The target is (+)-lariciresinol reductase from the Heliantheae alliance.

Target sequence: METKSKVLIIGGTGHLGKRLVKASLEQGHETYVLQRPDVGVNIEKVQMLLSFKKHGAHLVNGSFHDHQSLVDAVKQVDVVICAMSGDFHISSHPLLLQLKLVAAIKEAGNVKVKYLYACTDVPIFVDEDDIAAYTIKTIDDPRTLNKTLYIRPPANILSQRQLVEIWEKLIGKVLKKSSLSEKQFLDSLKEKDYIEQAAMTHFYHFFYEGCLANFEIGDDAEEASDLYPDIKYTRVEDYLKQYI

Starting minibinder sequence: MKLIQFNIYFFLELDDDDPYRVDSRLKFSDDDDTAYLEIYLYLKNGDHRKLYAYLNDDDTADIYDEDGDFIRKIS

The two are predicted to dock like this:
């Protein structure tokens, strides 16, 4: 008989974190969500925590300003997921929070820290529900122990030309594909209809700020869609259909 | 115990570089088993830069570059 690991999610009320909580519960893990003191003034986050509890999650009090509280929280679980990226309503630096968490994990008495680092900031489209599904699949998978997991679904690795061609197909119009400066490109969107302008603006950051982010995956890394081919990730074309 | 972490986009505040992507990886020192973060900055010109962050006893951390030069303290 197989017993699924107990999971503590830190940052569970955040954009990605709420999808991780949902995926953890759906995949049958005993799911714990860290309840930090600074969340208590945000009604939306409090309601989200109560919804998690209603759906079977365990709320655990803990603070990055109270080391012992973190130690006590992590002692209750087998796996810790830290989804605190980009949370700016905490006064402490995000890297400092990561280091504090590791210190609490080491003190908790399981002296071997097993580490999975999920890399999701590559400017390749990945639906956050898919990120959560892949991440939860790794919890009990020995192939991911002490690995970096890249979530780079191959069908969503697109050139600027390929992305424009998908959008042209969806809107039924041929766009000018001349080489333009960033300012000229943004200015040209002002002349487009609302649907075309909205779609191009949404992908502007993926086009001009992130298209250069290709890199080799090292020997200590895995790619999520290779490990879990049964997960049918959202394609860019299907995502873009919601803007038609 | 298994720790799962995601990348952080904090390093847009390190004004010397203009990274589009930041990775961090947990490492342990061979000498004394001290935990630290290996920070990998991907720059828009196609280059990359590596930094290291170490926790202090006073609820701060120090950041060093690959040459061992101090960059800054964070809190």
């Amino acid at each position: 008989m197989e017993t699924k690991s107990k999971v503590l999610i830190i940052g569970g009320t955040g954009h990605l974190g709420k999808r991780l909580v949902k995926a953890s519960l759906e995949q049958g893990h005993e799911t714990y969500v860290l309840q930090r003191p600074d969340v208590g003034v945000n009604i939306e986050k409090v309601q989200m925590l109560l919804s998690f509890k209603k759906h079977g999650a365990h709320l655990v009090n803990g603070s990055f300003h109270d080391h012992q509280s973190l130690v006590d929280a992590v002692k209750q679980v087998d796996v810790v997921i830290c989804a605190m990226s980009g949370d700016f309503h905490i006064s402490s630096h995000p890297l400092l929070l990561q280091l504090k968490l590791v210190a609490a994990i080491k003190e908790a008495g399981n002296v071997k820290v097993k580490y999975l680092y999920a890399c999701t900031d590559v400017p390749i489209f990945v639906d956050e529900d898919d990120i959560a599904a892949y991440t939860i699949k790794t919890i009990d998978d020995p192939r991911t122990l002490n690995k970096t997991l890249y979530i780079r679904p191959p069908a969503n690795i697109l050139s600027q030309r390929q992305l424009v061609e998908i959008w042209e197909k969806l809107i039924g119009k041929v766009l000018k594909k001349s080489s333009l400066s960033e300012k000229q490109f943004l200015d040209s969107l002002k002349e487009k209809d609302y649907i075309e302008q909205a779609a191009m603006t949404h992908f502007y950051h993926f086009f001009y700020e992130g298209c250069l982010a290709n890199f080799e995956i090292g020997d200590d890394a895995e790619e999520a869609s290779d490990l879990y081919p049964d997960i049918k990730y959202t394609r860019v074309e299907d995502y873009l259909k919601q803007y038609i | 115990m298994k720790l799962i972490q995601f990348n952080i986009y904090f390093f847009l505040e390190l004004d010397d570089d203009d990274p589009y992507r930041v990775d961090s990886r947990l490492k342990f020192s061979d000498d004394d088993d001290t935990a630290y973060l290996e920070i990998y900055l991907y720059l828009k010109n196609g280059d990359h830069r590596k930094l290291y962050a170490y926790l202090n006893d006073d609820d701060t951390a120090d950041i060093y570059d690959e040459d061992g030069d101090f960059i800054r303290k964070i809190s």

Every structure and outcome described here is a computational prediction rather than a measurement.

The first step, P19V, replaces a binder strand proline that has no lasting target contact. The variant outperforms the starting design in silico and is carried forward. Val19 makes no lasting contact either, but binder Asn7 gains a backbone hydrogen bond with target Ala118. Valine suits strands better than proline, so the benefit may be indirect.

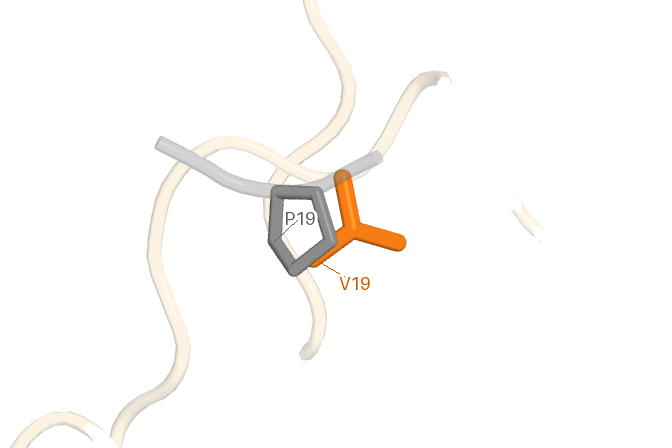
P19V, with the old side chain gray and the new one orange; target residues, blue in other close-ups, are too distant to appear. Each close-up shows one of several predicted models, with close polar atoms joined by dashes; some don't hold up in repeat predictions, and the text doesn't count them.

F11L alters a strand residue whose backbone hydrogen-bonds to target His93. Predicted affinity decreases sharply, and Phe11 stays. Leu11 loses that bond, while binder Met1 and Leu3 lose backbone pairing with target Lys114. The ring may help position the main chain.

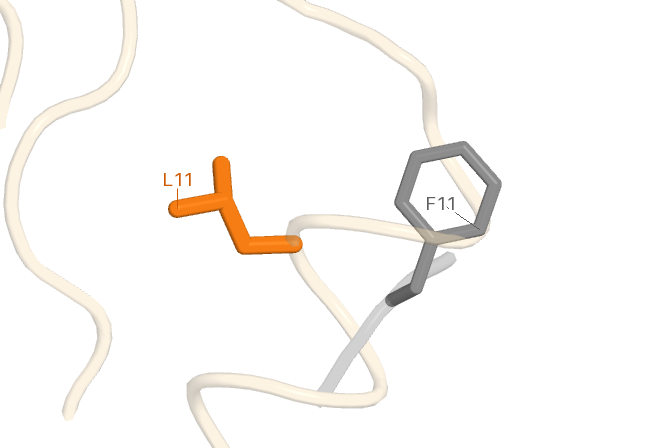
F11L, with the old binder superimposed on the new pose and no target residue near enough to draw.

Y9P+R21P+Y42F changes loop residue Tyr9 and strand residue Tyr42, neither steadily touching the target, and strand residue Arg21, which grazes target Cys119, Val122, Tyr150 and Phe215. The variant is level with the best design so far and is set aside. Pro9, Pro21 and Phe42 meet target His202, Thr201 and His205, respectively, but lost packing at target His93 and Pro94 may offset these gains.

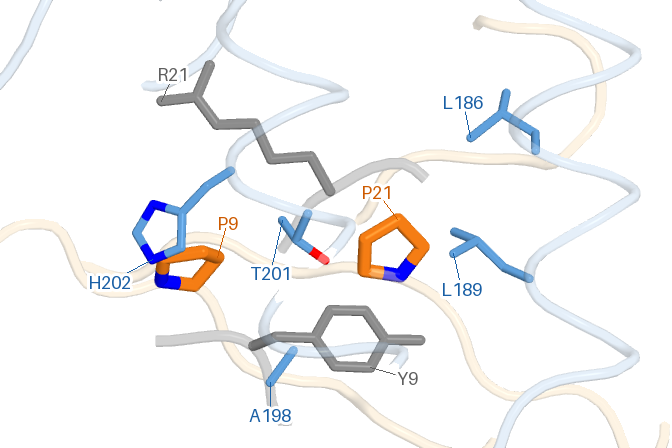
R21P and Y9P near target Ala198, Thr201 and His202, with the old binder superimposed on the new pose.

D33E lengthens a strand aspartate that holds target Lys106 through a salt bridge and a backbone hydrogen bond. Predicted affinity is essentially unchanged, so Asp33 remains. Glu33 only brushes the lysine, but binder Asp32 takes over the backbone bond, which probably compensates.

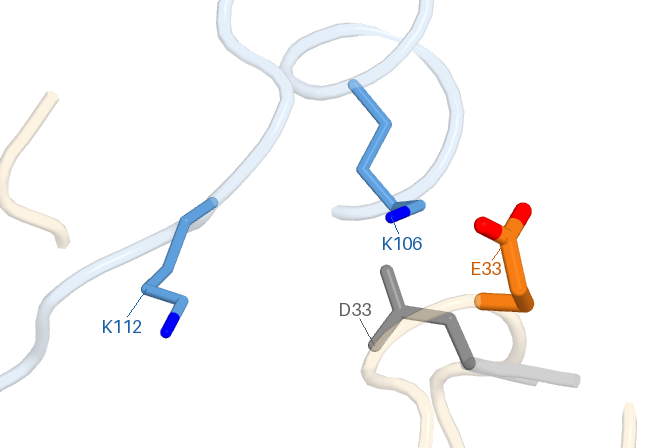
D33E beside target Lys106 and Lys112.

I8F enlarges a loop residue resting against target Ser85 and Pro94. The variant performs comparably in silico and is not adopted. Phe8 keeps both contacts and reaches target Gln98, suggesting room for a ring but little reward for it.

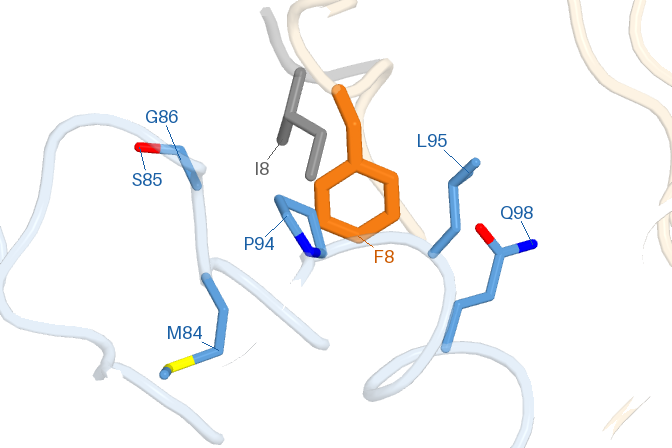
I8F with target Ser85, Pro94 and Gln98.

The next step is M1W+F10D+D33N. The binder's terminal Met1 lies against target Val74 and Ile105; on its strands, Phe10 touches target His93 and Leu95, and Asp33 pairs with target Lys106. The modelled interface deteriorates severely, and the changes are dropped. The binder can no longer be placed reliably, so its contacts cannot explain the result. Added bulk, a charge at a nonpolar contact and loss of the salt bridge could each contribute.

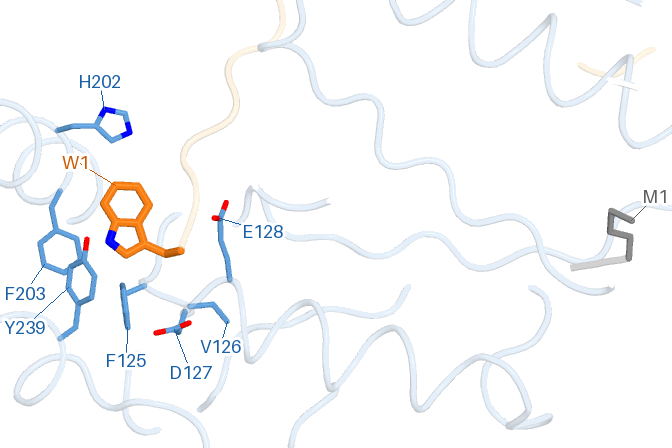
M1W, with the variant superimposed on the earlier pose and target Phe125, Glu128 and His202 among the residues drawn.

In I4W+I8S+L26F, strand residue Ile4 starts against target Val79, Ile81, Leu116 and Thr135, loop residue Ile8 against target Ser85 and Pro94, and strand residue Leu26 against target Val102, Tyr115 and Tyr117. The combination is inferior by the score and is discarded. Trp4 keeps its backbone pairing but leaves target Val79 and Thr135, Ser8 disengages, and Phe26 reaches target Leu101 and Ile105. Lost nonpolar packing at binder positions 4 and 8 is plausible as a cause, though no change is isolated.

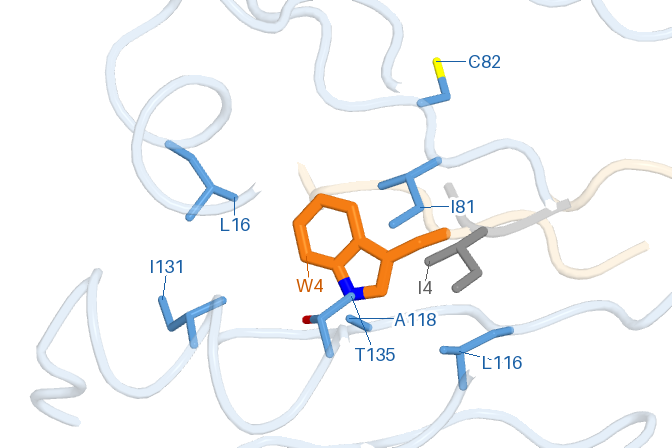
I4W among target Ile81, Cys82, Leu116 and Thr135.

L12Q+S24L+L26F again replaces Leu26, along with two lightly engaged strand residues: Leu12, near target His93 and Leu95, and Ser24, near target Leu95, Gln98 and Tyr117. The modelled interaction gets weaker, and none is kept. Gln12 and Leu24 make only glancing contacts, while Phe26 meets target Gln98 and Val102 without the tyrosines. Binder Met1 and Lys2 also lose hydrogen bonds, perhaps because extra bulk shifts the binder.

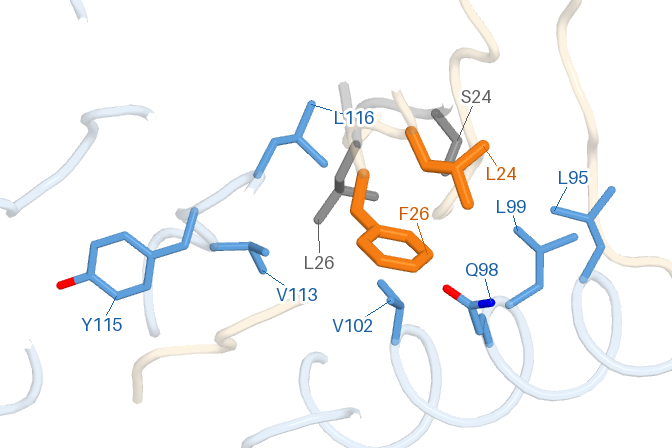
L26F and S24L facing target Leu95, Gln98 and Val102.

K2R changes a strand lysine that pairs with the backbone of target Asp78 and Val80 and hydrogen-bonds to target Thr138 and Thr144. Predicted affinity holds about steady, and Lys2 stays. Arg2 preserves these bonds and adds target Ile139 and Asp141 as partners, although binder Phe10 and Phe28 lose contacts. Either long, basic side chain appears acceptable.

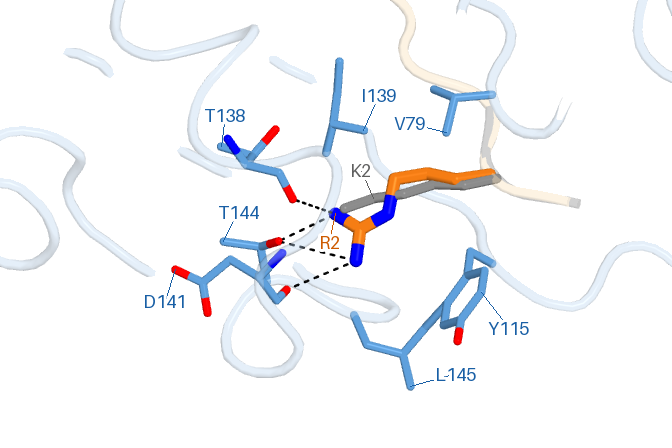
K2R with target Thr138, Ile139, Asp141 and Thr144.

Q5M+F6I+R21P alters three strand residues. Gln5 touches target Gln98 and Tyr117, Phe6 occupies a largely nonpolar patch including target Leu16, Leu20 and Ala83, and Arg21 is only loosely engaged. The modelled interface improves, making this the best design so far. Met5 retains target Gln98, and Pro21 has no lasting contact. Ile6 keeps both leucines, adds target Ile81 and pairs with the backbone of target Cys82. A β-branched residue may favor this strand pairing, but the gain cannot be assigned to one change.

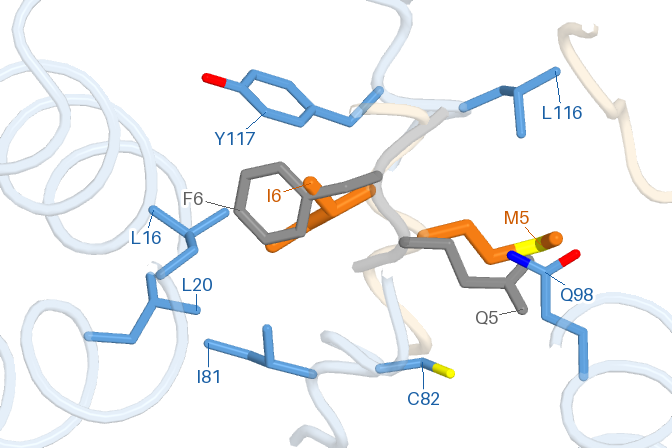
F6I and Q5M near target Leu16, Leu20, Ile81, Cys82 and Gln98.

A53S adds a hydroxyl to a strand alanine that skims target Leu99. The two designs are about equal by the score, so Ala53 remains. Ser53 makes the same marginal contact, probably too peripheral for its polarity to matter.

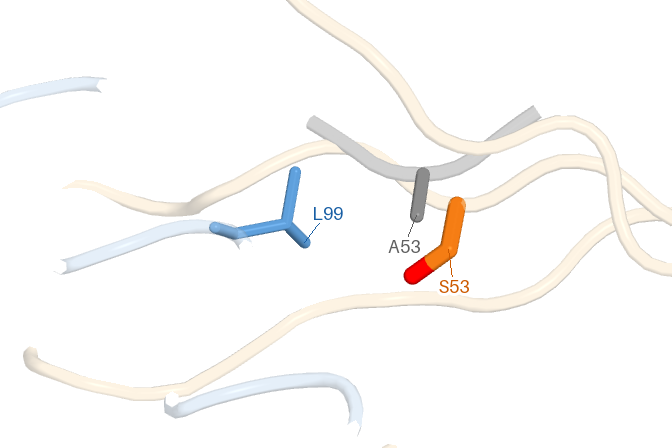
A53S beside target Leu99.

K2R+T34W+D59S changes the backbone-paired Lys2, strand residue Thr34, which grazes target Lys106, and loop residue Asp59, which forms a salt bridge with target Lys100. This variant underperforms in silico and is dropped. Arg2 keeps the pairing, Trp34 remains marginal, and Ser59 loses the salt bridge. Since K2R alone is neutral earlier, the missing charge or the bulky tryptophan is the likelier cause.

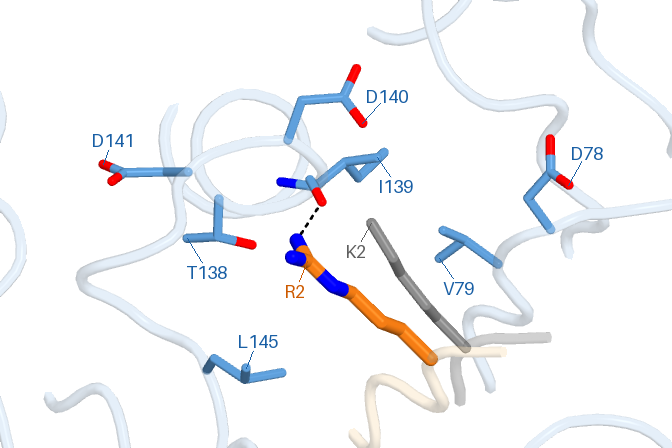
K2R with target Asp78, Val79, Ile139 and Leu145.

S24R replaces a small strand residue hydrogen-bonded to target Gln98. Predicted affinity decreases, and Ser24 is retained. Arg24 still makes that bond, but binder Phe10 loses target Ser85 and Gln98, and binder Phe11 loses its bond to target His93. The long side chain may displace this neighboring strand.

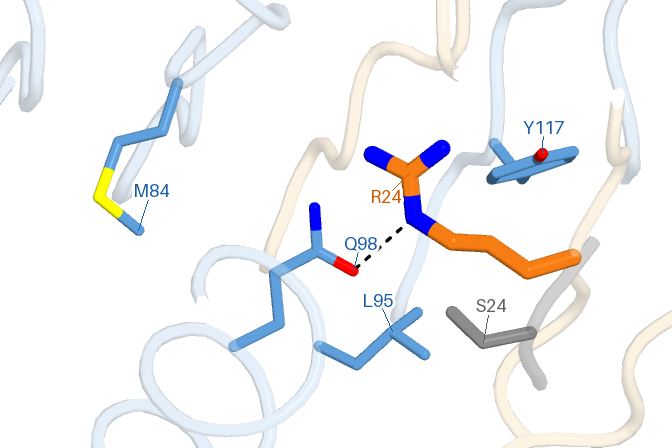
S24R among target Met84, Leu95, Gln98 and Tyr117.

Y42F, now alone, removes the hydroxyl from a strand tyrosine with no persistent target contact. The modelled interaction gets stronger, and the change is kept. Phe42 settles against target Phe215 and Ile217, while binder Asn7, Tyr9 and Arg25 gain contacts. A nonpolar ring probably suits this hydrophobic patch. In the earlier combination it meets target His205 instead, so its value seems to depend on context.

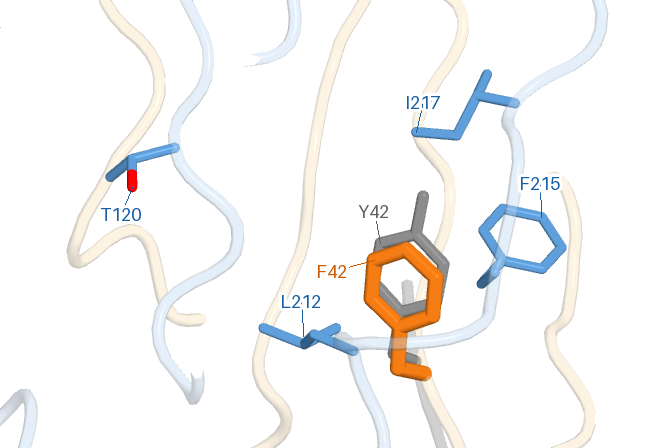
Y42F near target Leu212, Phe215 and Ile217.

L26I moves the branch point of the strand leucine lying against target Val102. The result is inferior by the score, and Leu26 stays. Ile26 keeps that contact and adds target Tyr115, but binder Leu12 and His48 lose target His93 and Phe215, respectively. A local gain may come at the expense of the wider fit.

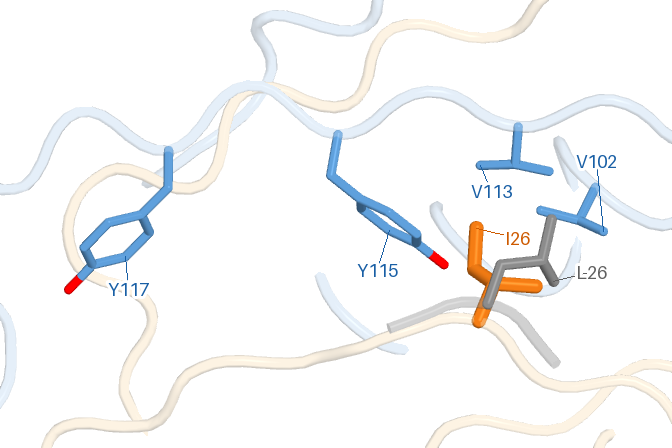
L26I with target Val102, Val113 and Tyr115.

F42W enlarges the strand ring that rests on target Phe215 and Ile217. The modelled interface deteriorates, so Phe42 remains. Trp42 trades target Ile217 for Leu212, and binder Asn7 and Ile39 lose contacts with target Gln98 and Leu95. The indole may be too large to sit the same way.

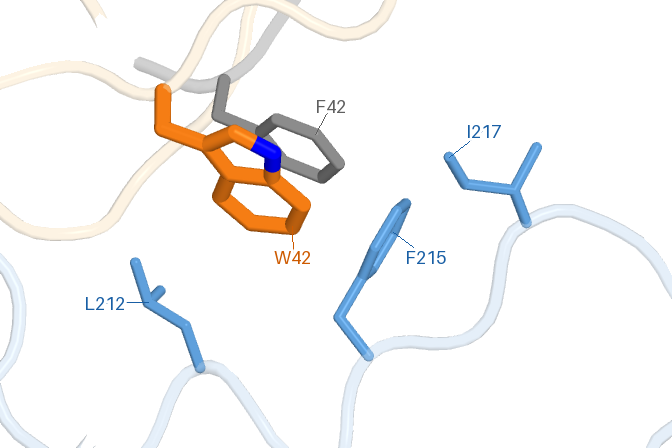
F42W beside target Leu212, Phe215 and Ile217.

M1Y puts a ring at the binder's terminus, where methionine touches target Val74 and Ile105. Predicted affinity decreases greatly, and the change is rejected. Tyr1 keeps only the isoleucine contact, and binder Phe10 and Phe11 lose contacts around target His93 and Pro94. Together with the earlier tryptophan combination, this suggests a site better suited to a slim, flexible chain.

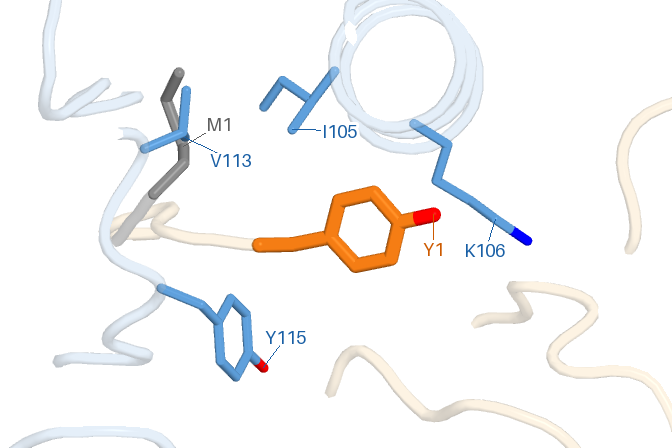
M1Y near target Ile105, Lys106 and Tyr115, with the old binder superimposed on the new pose.

The best design overall carries Q5M+F6I+P19V+R21P+Y42F. It far outperforms the start in silico, and its interface is predicted with confidence.

Final sequence: MKLIMINIYFFLELDDDDVYPVDSRLKFSDDDDTAYLEIYLFLKNGDHRKLYAYLNDDDTADIYDEDGDFIRKIS

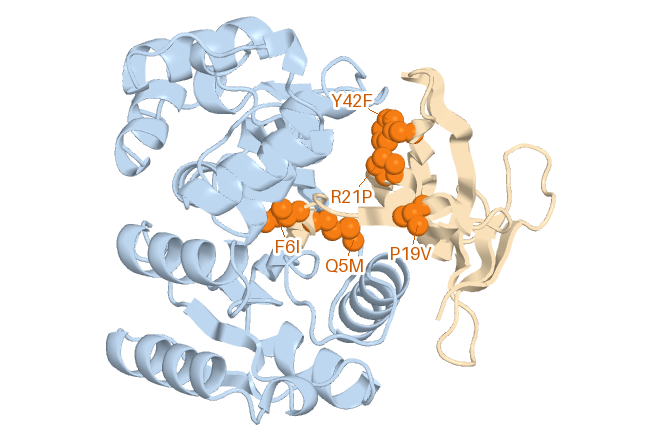
The final complex, with the target pale blue, the binder pale orange and side chains that differ from the start as orange spheres.

The predictions favor a binder strand whose positions 2, 4 and 6 pair with the target backbone at Asp78, Val80 and Cys82. Lysine or arginine serves at position 2, while aliphatic Met1, Leu3, Ile4 and Ile6 cover the adjoining nonpolar surface. Binder Phe10 and Phe11 hold the target region from His93 to Gln98, supported by a small polar residue at 24 and by leucine at 26 against target Val102. Phenylalanine is preferred at binder position 42, facing target Phe215 and Ile217, and valine over proline at 19. An acid at 59 for target Lys100 may also be worth keeping. The predictions disfavor tyrosine at 1, leucine at 11, arginine at 24, isoleucine at 26 and tryptophan at 42; evidence against aromatic residues at 4 and 26, or a charge at 10, comes only from combined changes.